Mutations in a minibinder against a bacterial TUDOR domain protein

The target was the bacterial hypervirulence associated protein TUDOR domain-containing protein.

Target sequence: MRKGTQVSWKYGTGTATGKIEETHKESVTRKLQGAEITRNGTPDNPAFLIVQENGDRVLKLQSEVKAAVPKAKK

Starting binder sequence: SNLSPEEVSRKLSRQLDFVLNQFGGGIPELTEERIEQLKKDISERFEAGESPEELLRFIQEQLQKMGVKDIRFTKDALQ

Modelled complex:
Amino acid sequence: MRKGTQVSWKYGTGTATGKIEETHKESVTRKLQGAEITRNGTPDNPAFLIVQENGDRVLKLQSEVKAAVPKAKK
Amino acid sequence: SNLSPEEVSRKLSRQLDFVLNQFGGGIPELTEERIEQLKKDISERFEAGESPEELLRFIQEQLQKMGVKDIRFTKDALQ
């Protein structure tokens, strides 16, 4: 997955989406919304900094997300 | 620098929503229902006179009990 790829993950009872802004193939720490978040990225399971439409950011491993809705989501 | 009671409650509620967004789906105990209960607990504790620092500690302890470990709250959560 590359910068600009849209991804999804579970959020409460629904599904959240966002676009990959950064890819980290090693451990990364970011301050997000007043908290320090650490994800241990690897070449096989990189950490993505993801930006949602409202500007919120999350730091997720590739294994924690799915490529966002292909056209066949029906 | 002085946050009103309403601002503290709002900021901490946003923090809990962020936790759900950041870690939800991968931690079974971390549910929307548990987050809403924590928000109520925070409101009650704040009305009972707990400081912002005491509230952050309570949240960190509750999240740790649910298995949320790769997070460290900073004082910016209340700024």

All structures and outcomes described here were predicted by a model, and none was measured in an experiment.

The first mutant, with proline in place of Phe18 and asparagine in place of Asp70, was predicted to bind much more weakly than the starting binder. From the binder's first helix, Phe18 had rested against target Leu32, Gln33 and Ile37, whereas proline, which tends to distort helices, reached only Gln33. In a binder loop, Asn70 kept the backbone hydrogen bond to target Thr38 but lost the salt bridge to Arg39. Either mutation could have contributed.

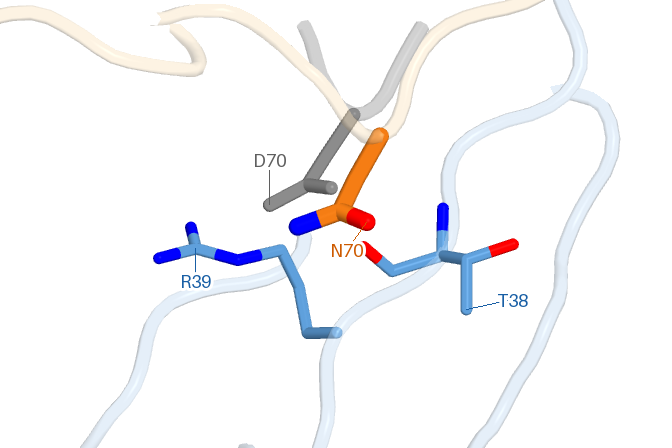
Asparagine (orange) in place of Asp70 (gray), with target Thr38 and Arg39 (blue). The close-ups each come from a single predicted structure, whose polar contacts are dashed; the text counts only contacts that most of the models share.

Arginine in place of Gln22 sent computed binding sharply down. This first-helix glutamine had lain against target Ile37, Val58 and Leu59 and formed hydrogen bonds with Leu59 and Lys60. The model could not place the mutant reliably, so it is only an inference that the longer, charged side chain did not fit.

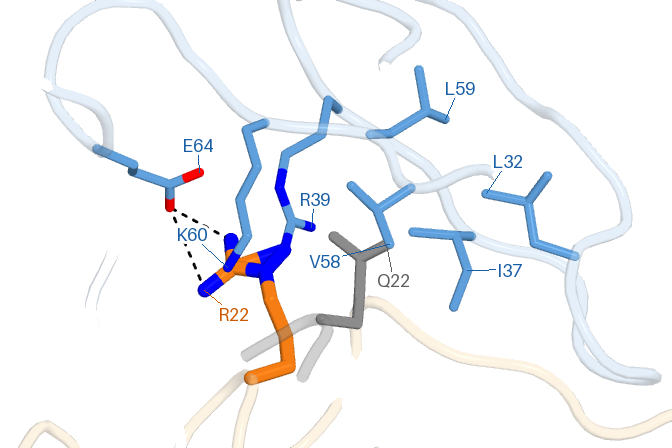
Arginine in place of Gln22, with target residues including Ile37, Val58, Leu59 and Lys60.

With glutamate in place of Asp70, predicted binding was essentially unchanged, and the starting design remained the running best. The longer acid preserved both the backbone bond to target Thr38 and the salt bridge to Arg39.

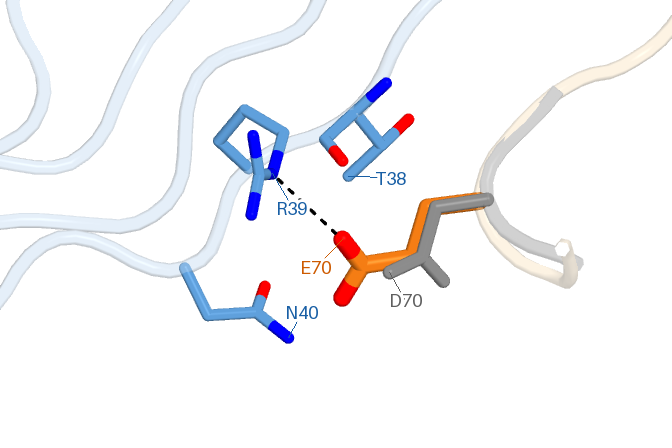
Glutamate in place of Asp70, beside target Thr38, Arg39 and Asn40.

A mutant with arginine in place of Lys40 and glycine in place of Asp70 was predicted to bind more tightly and became the running best. Position 40, in the second helix, made no lasting target contact with either side chain. Gly70 gave up the salt bridge to target Arg39 but kept the backbone bond to Thr38. The bridge was thus dispensable here, and glycine's flexibility may have suited the loop, although neither mutation was tested alone.

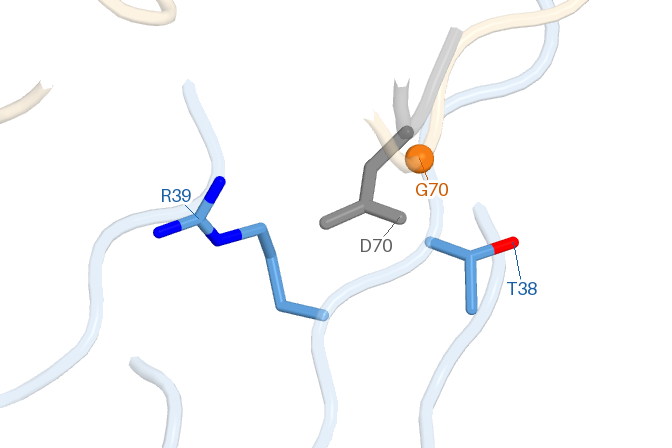
Glycine in place of Asp70, beside target Thr38 and Arg39.

Phenylalanine in place of Leu20 and leucine in place of Ile71 raised computed binding, and both were carried forward. In the first helix, Leu20 had contacted target Tyr11, while Phe20 covered Gly12 too, perhaps because a flat ring suits the exposed backbone of a glycine. In the binder's strand, Leu71 only grazed target Ala35 and Ile37, where isoleucine had packed, and binder Glu32 lost its hold on target Gly12 and Thr13. These mixed changes left the source of the gain uncertain.

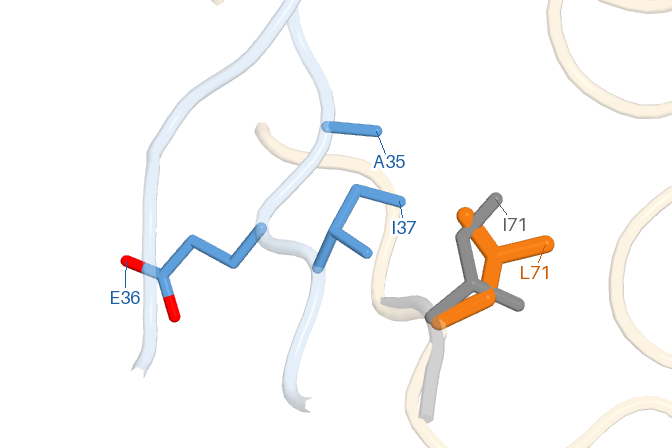
Leucine in place of Ile71, with target Ala35, Glu36 and Ile37.

With asparagine in place of Gly70 and tyrosine in place of Arg72, predicted binding was weaker than for the running best. Both positions kept their backbone bonds, to target Thr38 and Glu36 respectively, but tyrosine lacked arginine's packing and salt bridge with Glu36. That loss, or the loss of glycine's flexibility, may have outweighed new packing by binder Leu71 and Ala77.

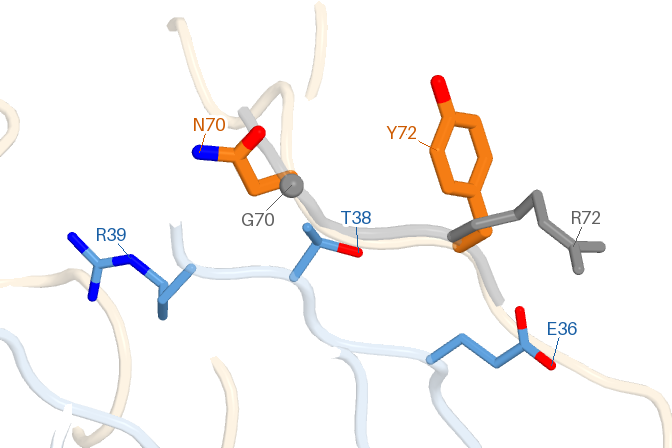
Asparagine in place of Gly70 and tyrosine in place of Arg72, with target Glu36, Thr38 and Arg39.

Alanine in place of Phe23, together with proline in place of Glu32, was predicted to destabilize the complex. The first-helix ring had leaned on target Ile37 and Arg39, whereas alanine merely brushed Lys60, and binder Gln22 no longer packed against target Leu59. Proline removed only faint contacts with target Gly12 and Thr13, but it may also have disturbed the second helix.

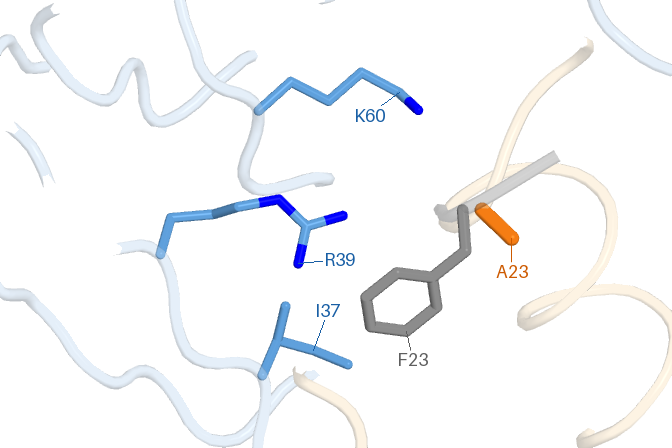
Alanine in place of Phe23, with target Ile37, Arg39 and Lys60.

The mutant carrying histidine in place of Gln15 and threonine in place of Phe20 was less likely to bind, by the model. His15 lost glutamine's hydrogen bond to the backbone of target Gln33, and the smaller Thr20 touched target Tyr11 without reaching Gly12. New contacts from binder Asn21 and Gly24 apparently did not make up for these first-helix losses.

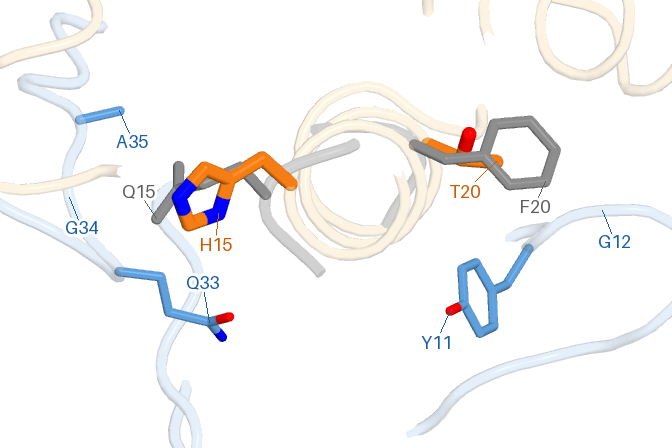
Histidine in place of Gln15 and threonine in place of Phe20, with target residues including Tyr11, Gly12 and Gln33.

Methionine in place of Arg72 and arginine in place of Phe73 made predicted binding far weaker. Met72 lost the backbone bond, packing and salt bridge to target Glu36, and Arg73 lost phenylalanine's light contact with target Gly34 and Ala35. The bond from binder Gly70 to target Thr38 also vanished, suggesting that the pairing of binder and target strands had come apart.

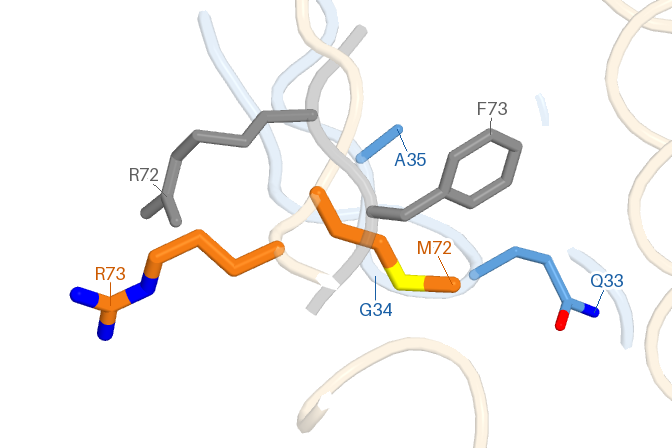
Methionine in place of Arg72 and arginine in place of Phe73, with the old binder laid onto the new pose near target Gln33, Gly34 and Ala35.

Valine in place of Ala77 was predicted to stabilize the complex and joined the running best. In the loop after the binder's strand, alanine had scarcely reached target Gly34, whereas valine packed against it. The extra nonpolar bulk probably filled space beside the glycine.

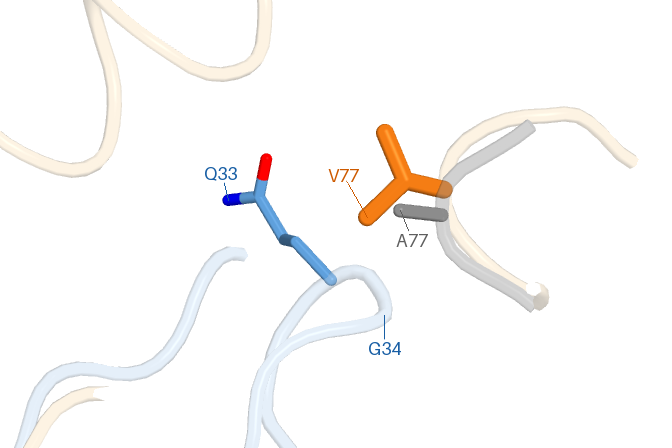
Valine in place of Ala77, next to target Gln33 and Gly34.

A mutant with histidine in place of Thr74 and tyrosine in place of Asp76, both in that same loop, was predicted to bind more weakly. Threonine had bonded to the backbone of target Gly34 through both its own backbone and its hydroxyl group, and had lain against Glu36. Histidine kept only the backbone bond and rested on target Lys31 instead. The uncharged Tyr76 lost the salt bridge to Lys31, and binder Val77 no longer packed against target Gly34. Either of the short polar side chains may have helped to anchor the loop.

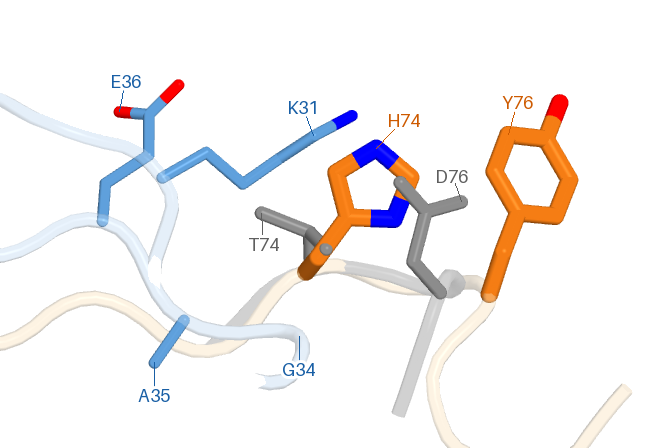
Histidine in place of Thr74 and tyrosine in place of Asp76, with target Lys31, Gly34, Ala35 and Glu36.

With lysine in place of Ser9 and valine in place of Phe46, computed binding went up, and this mutant became the running best. Neither position, in the first and second helices respectively, touched the target consistently before or after, so the contacts did not explain the gain.

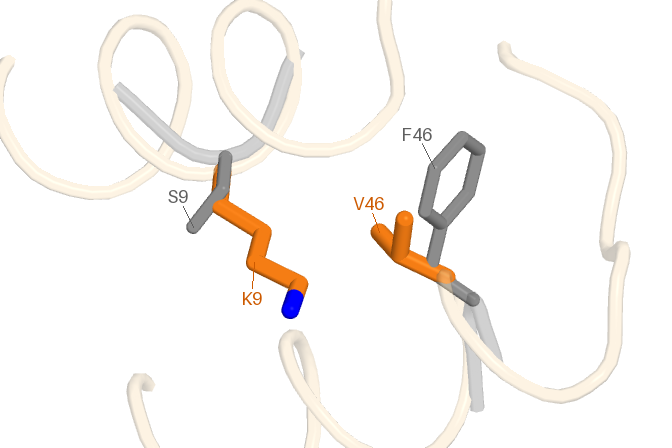
Lysine in place of Ser9 and valine in place of Phe46, with no target residue near enough to be drawn.

Serine in place of both Gly26 and Gln62 left predicted binding about level, and neither mutation was kept. In the first helix, Ser26 gained a contact with target Glu64, to no evident benefit. Position 62, in the third helix, had no regular partner on the target with either side chain.

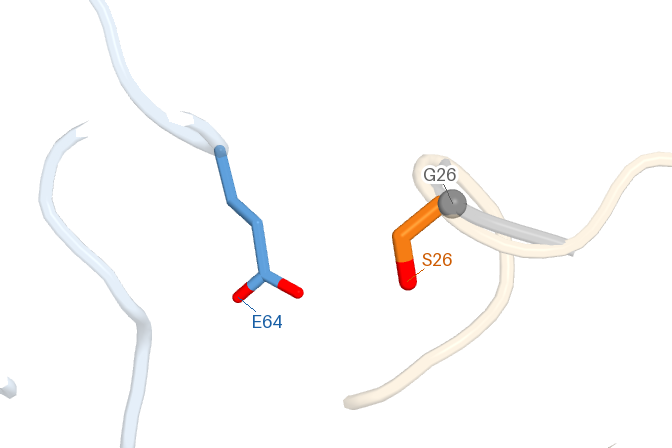
Serine in place of Gly26, beside target Glu64.

The mutant with valine in place of Ile35 and glutamine in place of Lys65 was, by the model, about as likely to bind as the running best, which stood. These positions in the second and third helices formed no persistent target contacts in either design, consistent with the neutral outcome.

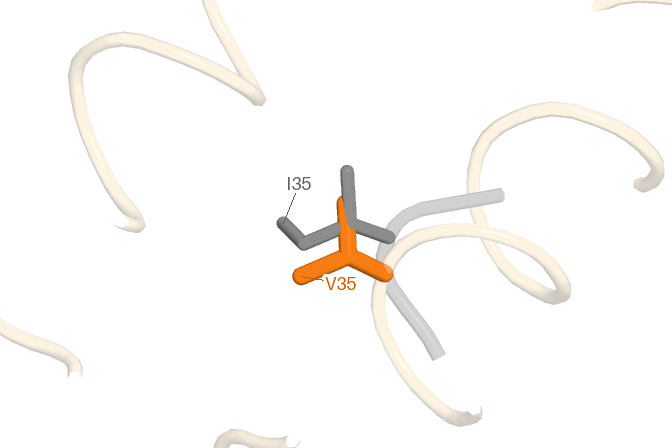
Valine in place of Ile35, with no target residue within drawing distance.

Methionine in place of Glu32 and phenylalanine in place of Asp76 brought computed binding down. In the second helix, position 32 merely exchanged a faint contact with target Thr13 for one with Gly12. In the loop, Phe76 only skimmed target Lys31, where aspartate had packed and formed a salt bridge, and binder Arg72 lost its packing against target Glu36. Both mutants with an aromatic ring at position 76 had now fared poorly, which suggested that the charge pair mattered, though each carried a second mutation.

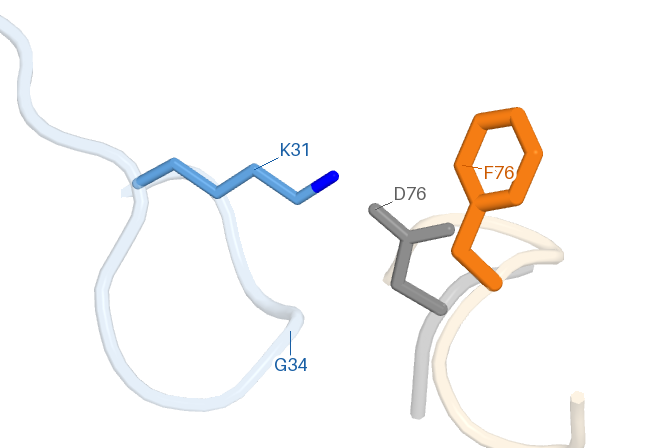
Phenylalanine in place of Asp76, with target Lys31 and Gly34.

Lysine in place of Arg14 made no appreciable difference to computed binding and was not carried forward. This first-helix arginine had no stable contact with the target, and lysine, bearing the same charge, only just reached target Gln33.

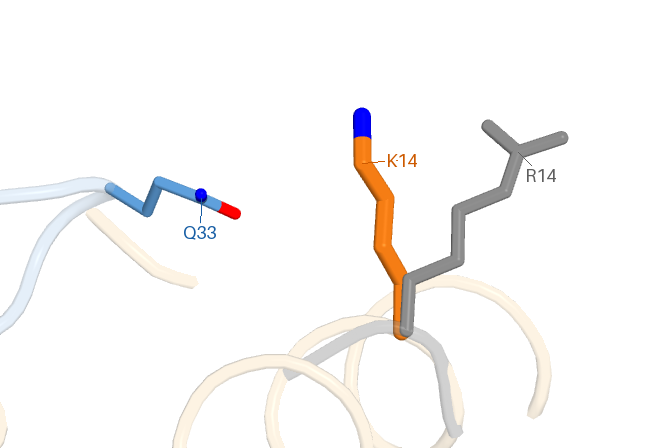
Lysine in place of Arg14, near target Gln33.

Arginine in place of Gln22, this time on the current running best, was again predicted to destabilize the complex severely. Glutamine had still been seated against target Ile37, Val58 and Leu59, with its side chain bonded to the backbone of Leu59 and its own backbone to Lys60. The mutant once more had no trustworthy placement. A neutral amide probably suited this largely nonpolar site better than a long, charged side chain beside a target lysine.

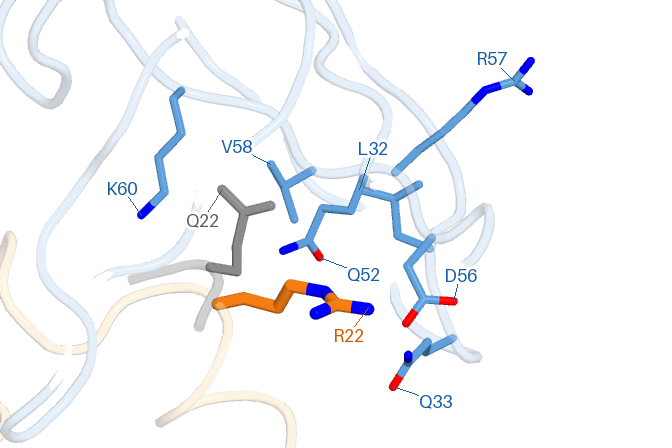
Arginine in place of Gln22, with target residues including Leu32, Gln52, Val58 and Lys60.

The best design overall carried Lys9, Phe20, Arg40, Val46, Gly70, Leu71 and Val77. It was predicted to bind far more tightly than the starting binder, and its interface was modelled with confidence.

Final binder sequence: SNLSPEEVKRKLSRQLDFVFNQFGGGIPELTEERIEQLKRDISERVEAGESPEELLRFIQEQLQKMGVKGLRFTKDVLQ

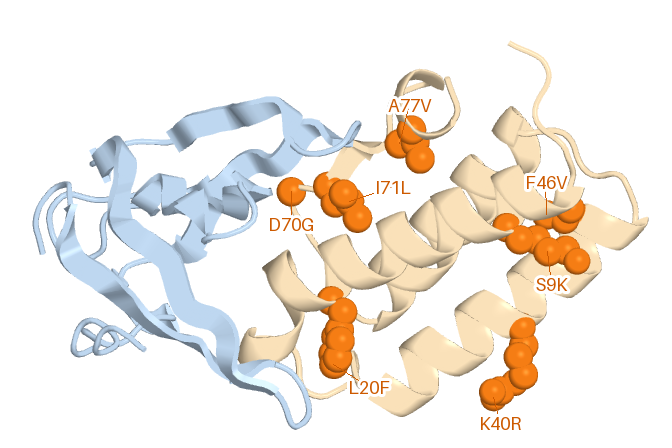
The final complex, with the target in pale blue, the binder in pale orange and the side chains that differ from the start as orange spheres.

Against this target, the predictions favored an interface carried by the binder's first helix and by its strand and flanking loops. In the helix, the clearest preference was for glutamine over arginine at position 22. Phenylalanines at positions 18, 20 and 23 covered target Leu32, Ile37, Tyr11 and Gly12, and the amide of Gln15 bonded to target Gln33, although the evidence for these four came from double mutants. Binder Asn21, which bonded to target Trp9, Gln52 and Lys60, was never varied.

Along the strand and loops, the model favored backbone pairing of binder positions 70, 72 and 74 with target Thr38, Glu36 and Gly34. Glycine sufficed at position 70, and valine outperformed alanine at position 77. Double mutants further pointed to keeping Arg72 beside target Glu36, a nonpolar Phe73 against target Ala35, the hydroxyl of Thr74, and an acid at position 76 facing target Lys31. The predictions argued against arginine at position 22 and, less directly, against prolines in the helices, smaller replacements for the first-helix phenylalanines, aromatic rings at position 76 and mutations that broke the strand pairing.